# Minibinder design against an Actinomycetes carrier domain

The binder covered a mostly helical patch on a carrier domain-containing protein from Actinomycetes, where leucine, isoleucine and methionine side chains lay among polar and acidic residues.

Target sequence, possibly one domain of the protein: MNTVEELCTLISSKITWGRGEEPQQLSPDTPLLEQGLLDSLSIMQIVAALDAQAGIVLPDTEIVAANFRSPQALWGVVENIRAGAAL

Starting binder, 84 residues: SSSREIPRAMVQLLSRIAKDYREYGERLADIYMRMIHADEEGMKEVLRELIELADEMIDEGDFDPELEELAKELRDMARRRLAQ

Folding the sequences together gives this model.
Amino acid sequence: MNTVEELCTLISSKITWGRGEEPQQLSPDTPLLEQGLLDSLSIMQIVAALDAQAGIVLPDTEIVAANFRSPQALWGVVENIRAGAAL
Amino acid sequence: SSSREIPRAMVQLLSRIAKDYREYGERLADIYMRMIHADEEGMKEVLRELIELADEMIDEGDFDPELEELAKELRDMARRRLAQ
């Protein structure tokens, strides 16, 4: 995973969209929590997908509301983990 | 054993049940979110709830054998952790 846009796609894929509702295109600044788009299930599915699909294992301490407020906020955590792994 | 063993097993189980067994998936996710932030006393309560959820899944009998085995393994891990 190399871009915040790829993360937006991943996050969108874990949101339960309403019946007959098409998945929305997310932007890095989409207010995920404010718009009620995430719950515990979608957050845990995002955590699982980052591990399985991108090899990004979020520490428990980073699984907090502040980091799931927007794709950009979560991307900051992802970037820090990627930077640590590259060293 | 490791405090990370159970949360990672919960993530594995969730990936198998979230689509087809949404209500079990929602309960598992709620337990997970409380577990990763629990102190010692909170951990005991969460482990008991996890065992109850796993028992309900096993008793339901509506899962394929591999998925039932994952639930049994998770229950056994939780029982061992609670006994420590």

Binder helix 1 initially lay against target L41, M44, Q45 and A48, while helix 2 ran from target T16 across S40 and M44 to D60 and I63. Every substitution below was in the binder. All structures and outcomes were computed predictions rather than measurements, and real binding may differ.

## Variant 1

V11->I enlarged a residue touching target M44 and A48, and A29->W one nestled against target S40, L41 and M44. The pair was predicted to destabilize the complex greatly. No reliable pose emerged, plausibly because tryptophan could not fit an alanine's space.

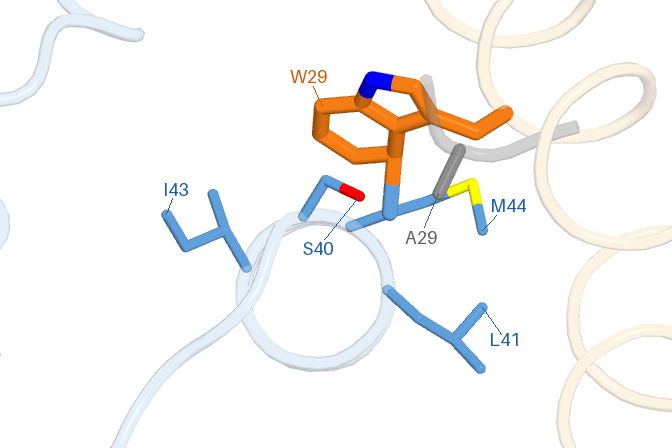
A29->W beside target S40, L41, I43 and M44, with the old side chain gray, the new one orange and target residues blue. In every panel, a dashed line is a polar contact in that particular model; the description keeps to bonds found in a majority of the models.

## Variant 2

L14->F, M33->S and I36->M replaced side chains resting, respectively, on target L41, M44 and Q45; S40, I43 and I63; and D60 and I63. Strong destabilization was predicted, and the binder's placement became uncertain. Serine probably gave up methionine's nonpolar packing, though its effect was not isolated.

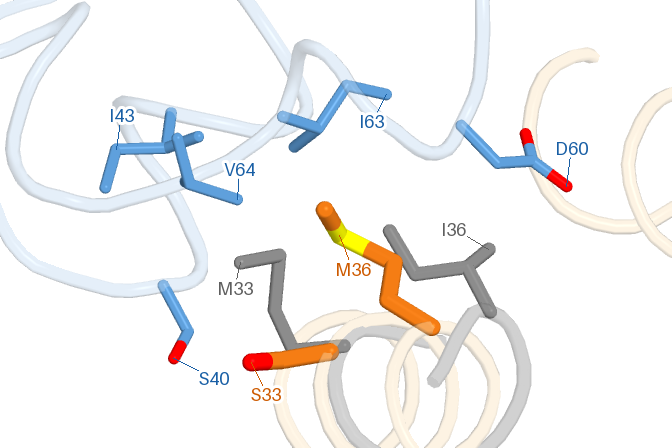
I36->M and M33->S overlaid on the earlier pose, near target S40, I43, D60 and I63.

## Variant 3

L14->I altered the contact with target L41, M44 and Q45, A18->L that with target Q45, and R22->S a hydrogen bond to target T16. Together they were predicted to destabilize the complex. Binder I14 kept only target M44, L18 found no steady partner, and S22 merely grazed target L41. These losses apparently outweighed a new hydrogen bond from binder Y32 to target D60.

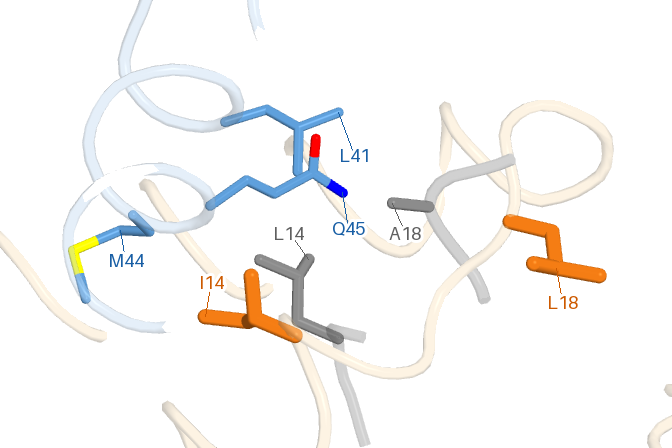
L14->I and A18->L with target L41, M44 and Q45.

## Variant 4

R8->K changed the salt-bridge partner of target D51, E26->K reversed a negative charge near target D39, and M33->Y replaced the residue covering target S40, I43 and I63. The prediction was a less stable complex. The salt bridge vanished, and binder K26 and Y33 only brushed the target, so lost contacts may have outweighed any relief of repulsion.

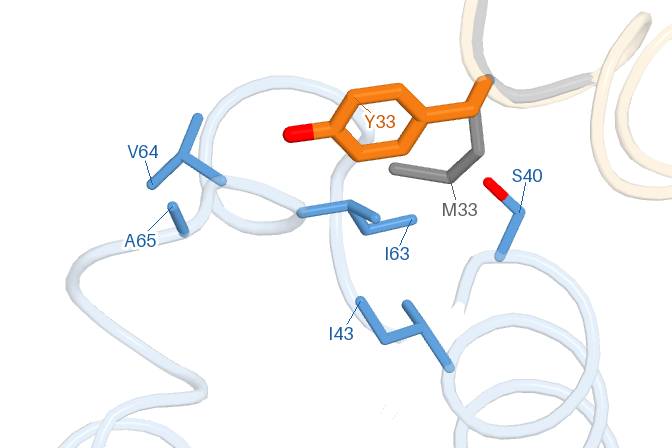
M33->Y with target S40, I43, I63, V64 and A65.

## Variant 5

G25->A, at a glycine skimming target L41, accompanied M33->F and I36->V, at residues sharing target I63. This combination was predicted to destabilize the complex. Binder A25 settled against target L41 and F33 added target M44, but V36 lost target I63, as did the hydrogen bond from binder H37. A looser hold there may explain the result.

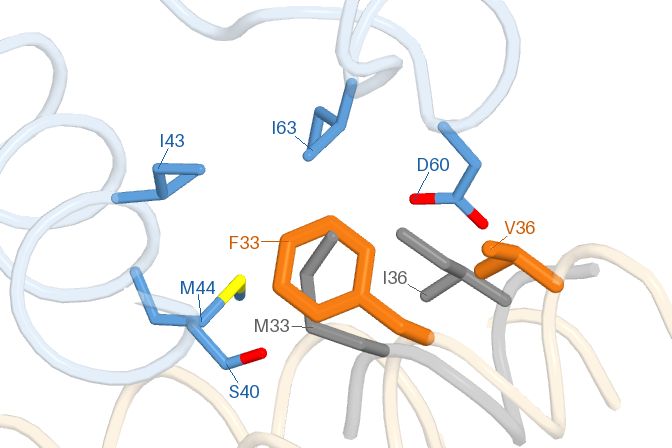
M33->F and I36->V with target I43, M44, D60 and I63.

## Variant 6

G25->Y put a ring where glycine had grazed target L41, while H37->L removed a hydrogen bond to the backbone of target I63. Predicted stability fell sharply, leaving no dependable pose. Crowding, the missing bond or both could have been responsible.

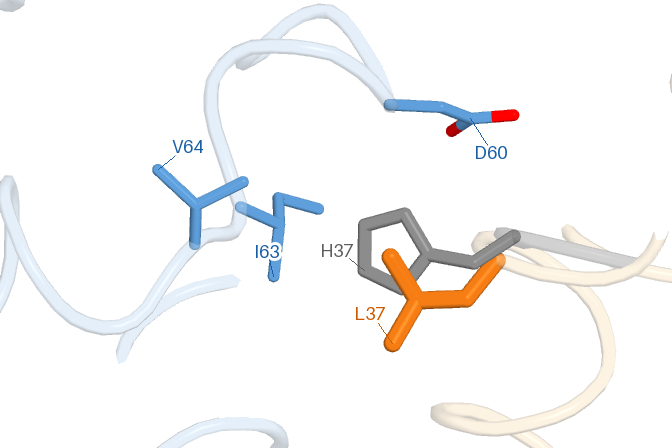
H37->L overlaid on the earlier pose, near target D60, I63 and V64.

## Variant 7

D30->N neutralized a residue lightly touching target S40, and I36->A shortened one lying against target D60 and I63. They were predicted to destabilize the complex severely. The binder could not be placed confidently, perhaps because alanine was too short to cover target I63.

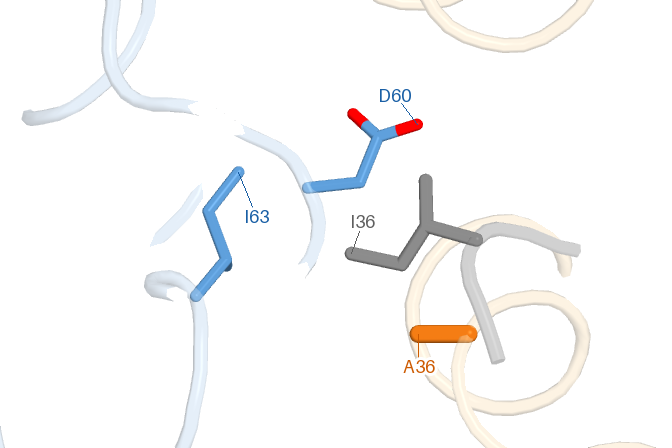
I36->A with target D60 and I63.

## Variant 8

A29->F, M33->L and I36->Y rebuilt the helix 2 stripe that ran from target L41 and M44 past I43 to I63. A large destabilization was predicted, without a trustworthy pose. As in variant 1, a ring at binder position 29 may have held the helix away.

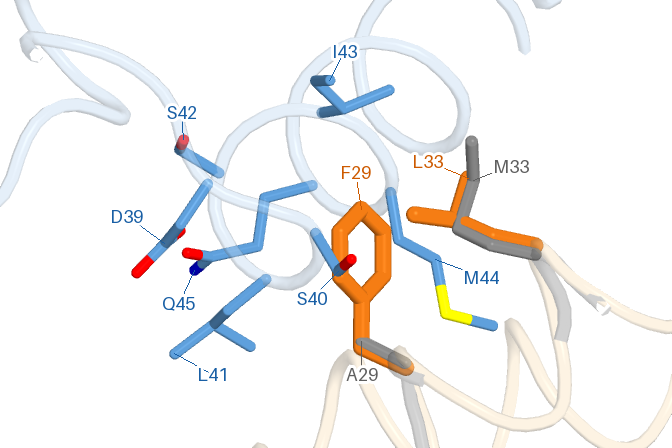
A29->F and M33->L overlaid on the earlier pose, along target D39 through Q45.

## Variant 9

L14->Y replaced the leucine on target L41, M44 and Q45, and L28->S one that scarcely reached target M44. The complex was predicted to be far less stable, and its geometry was unresolved. Since binder L28 contributed little directly, serine might have weakened the binder's own fold.

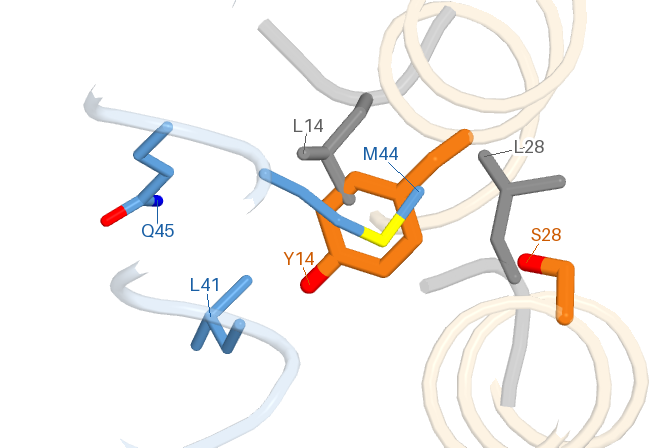
L14->Y and L28->S with target L41, M44 and Q45.

## Variant 10

L14->N made the residue on target L41, M44 and Q45 polar, and G25->A added a methyl group where glycine barely met target L41. The pair was predicted to stabilize the complex and became the running best. Binder N14 retained only target M44, while A25 packed against target L41. Alanine may have covered that leucine and steadied the helix, but it had not rescued variant 5, and neither substitution was tested alone.

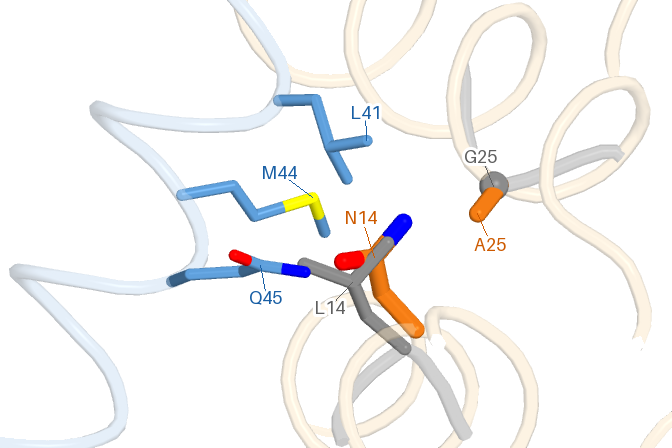
L14->N and G25->A with target L41, M44 and Q45.

## Variant 11

With binder N14 and A25 carried forward, I6->V changed a residue lacking steady target contact, while P7->K and E26->H changed residues grazing target D60 and L41, respectively. Further stabilization was predicted, and all three joined the running best. Binder K7 formed a salt bridge with target D60, H26 leaned on target L41, and V6 stayed uninvolved. The charge pairing and added cover seemingly outweighed losing binder R8's bridge to target D51 and R22's packing against target T16.

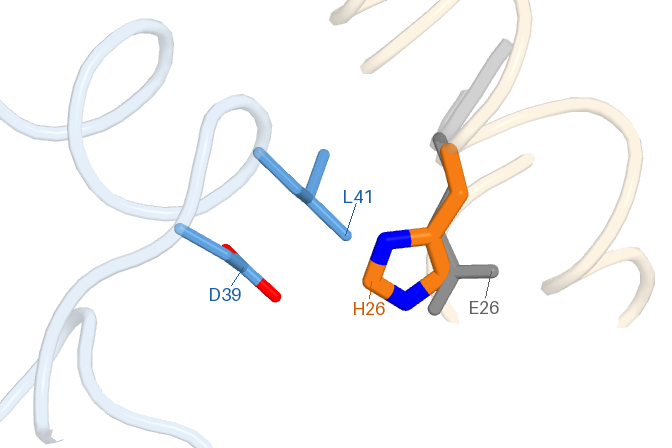
E26->H with target D39 and L41.

## Variant 12

H26->R replaced the histidine on target L41, and A29->W the alanine against target S40, L41 and M44. They were predicted to destabilize the complex greatly relative to the new running best. Again no reliable pose accompanied a ring at binder position 29, suggesting too little room.

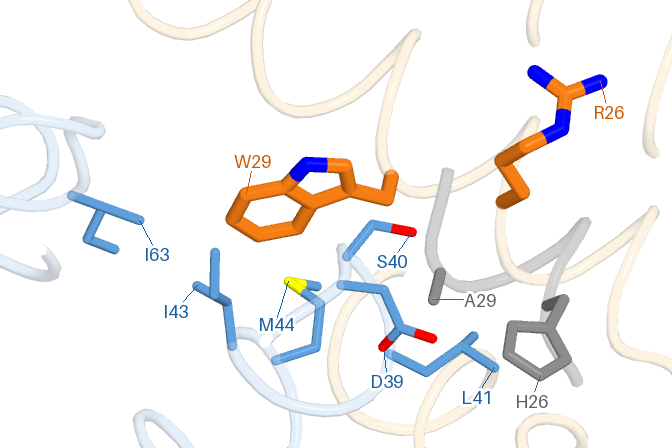
A29->W and H26->R with target D39, S40, L41 and M44.

## Variant 13

N14->L restored leucine beside target M44, M33->I branched the side chain on target S40, I43 and I63, and H37->R replaced the hydrogen-bond partner of target I63. Predicted stability declined. Binder L14 regained target L41, but I33 rested only on target M44 and R37 made no lasting contact, so the cost probably arose around target I63.

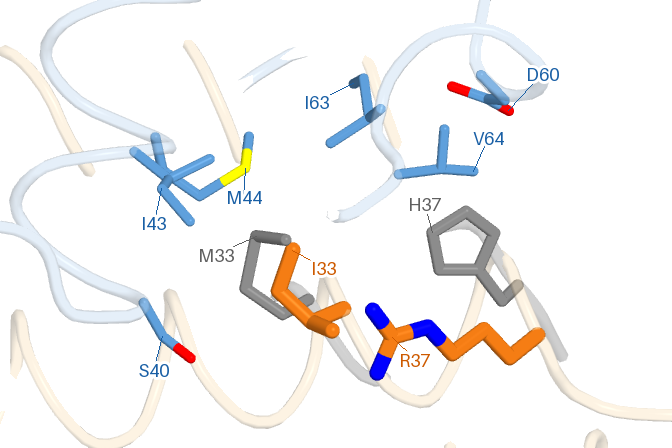
M33->I and H37->R with target S40, I43, M44 and I63.

## Variant 14

N14->F and Y32->W enlarged two residues resting on target M44. This was predicted to destabilize the complex. Binder F14 spanned target L41, M44 and Q45, and W32 reached target I43, M44, V47 and I63, yet binder A25 and H26 came off target L41. The larger rings may have gained contacts by displacing helix 2.

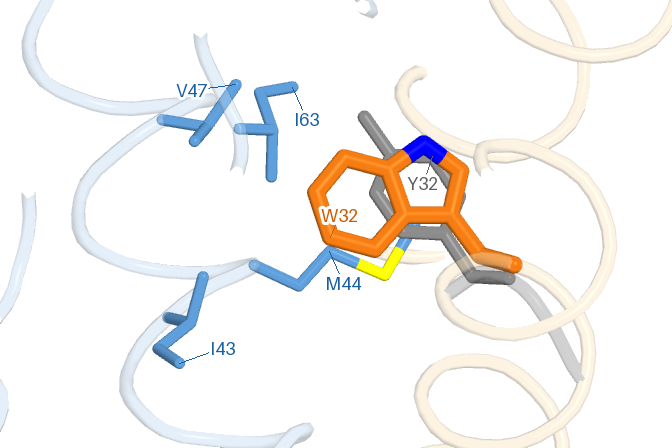
Y32->W with target I43, M44, V47 and I63.

## Variant 15

M10->L and Y32->L changed residues in light and firm contact, respectively, with target M44, and D30->T an aspartate now hydrogen-bonded to target S40. The predicted destabilization was large, and the pose uncertain. Threonine may have missed the serine, or leucine may have poorly replaced the flat ring.

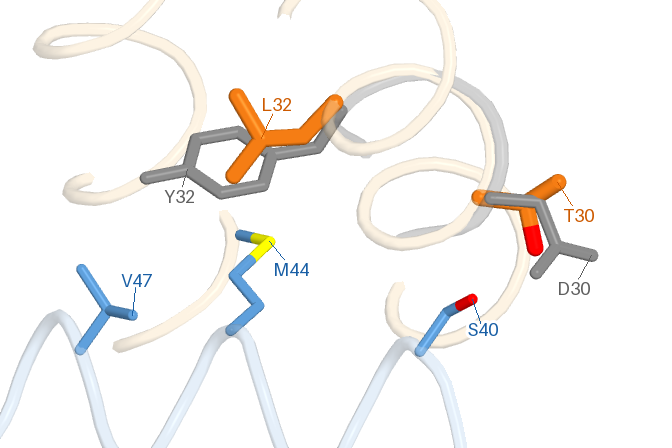
Y32->L and D30->T with target S40, M44 and V47.

## Variant 16

M10->F replaced a residue skimming target M44, and N14->I one packed against it. Predicted stability was essentially unchanged, and neither was kept. Binder I14 held target M44, F10 had no steady partner, and V11 lost target M44. Gains elsewhere, including a hydrogen bond from binder K7 to the backbone of target L58, may have compensated.

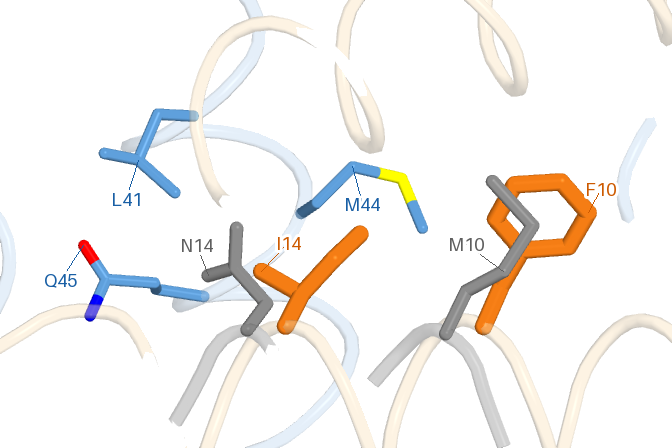
N14->I and M10->F with target L41, M44 and Q45.

## Variant 17

V11->D and I36->K introduced charges where valine had touched target M44 and isoleucine target D60 and I63. They were predicted to destabilize the complex severely, with no convincing pose. Burying charges against nonpolar side chains likely cost more than any attraction to target D60 could repay.

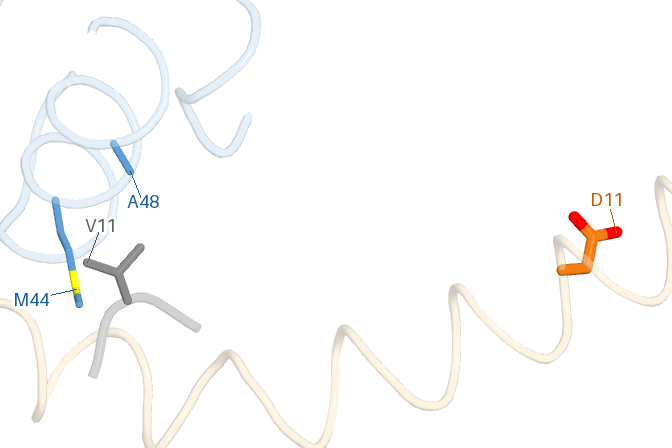
V11->D overlaid on the earlier pose, near target M44 and A48.

## Variant 18

D30->Q lengthened the hydrogen-bond partner of target S40, while M33->G and I36->Y replaced side chains packed around target I63. A far less stable complex was predicted, and its arrangement was unclear. Glycine probably left a gap and loosened the helix, and tyrosine may have fitted poorly.

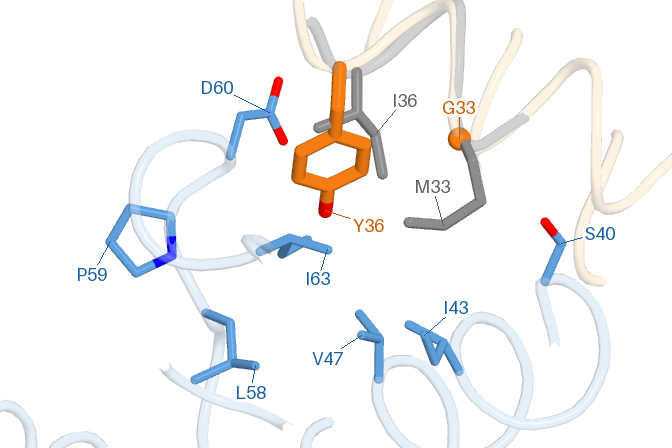
I36->Y and M33->G overlaid on the earlier pose, near target S40, I43, D60 and I63.

## Variant 19

D30->A removed the group hydrogen-bonded to target S40, and Y32->M the ring on target M44. The pair was predicted to destabilize the complex strongly. Binder A30 only brushed target S40, M32 still met target M44, and M33 shifted from target I63 to M44. The lost bond and this shift may have contributed, though the contacts did not fully explain so large a drop.

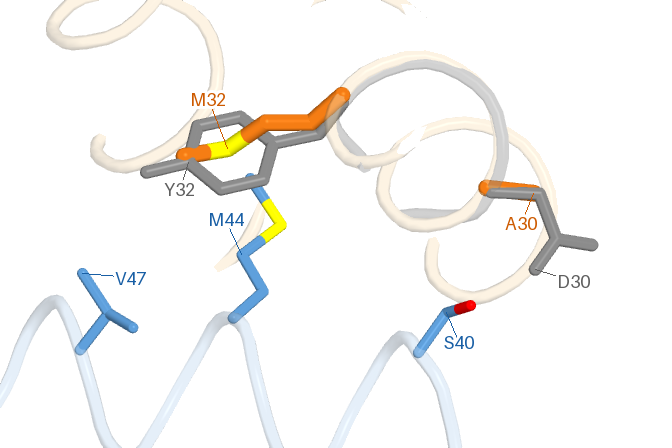
Y32->M and D30->A with target S40, M44 and V47.

## The resulting design

Variant 11 was the overall best, carrying I6->V, P7->K, L14->N, G25->A and E26->H. Together these were predicted to stabilize the complex greatly relative to the start, with a confidently modelled interface.

Final sequence: SSSREVKRAMVQLNSRIAKDYREYAHRLADIYMRMIHADEEGMKEVLRELIELADEMIDEGDFDPELEELAKELRDMARRRLAQ

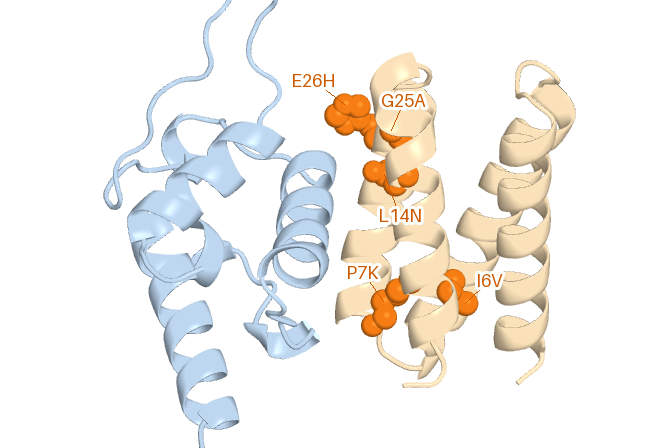
The final complex, with the target pale blue, the binder pale orange and side chains differing from the start as orange spheres.

## What this target wanted from a binder

The predictions favored a closely fitting helix 2, although substitutions always came in groups, so individual preferences remained inferences. Small binder residues A25 and A29, together with H26, covered target L41. Aromatic Y32 lay on target M44, flexible, nonpolar M33 spanned target S40, I43 and I63, and branched I36 met target D60 and I63. Binder D30 and H37 supplied hydrogen bonds to target S40 and the I63 backbone. On helix 1, positive K7 paired with target D60, while nonpolar V11 and medium-sized N14 touched target M44.

The predictions disfavored variants with rings at binder positions 25 or 29, charges at 11 and 36, or replacements of D30, Y32, M33, I36 or H37. They favored keeping target L41, M44 and I63 covered together over adding bulk at any one spot.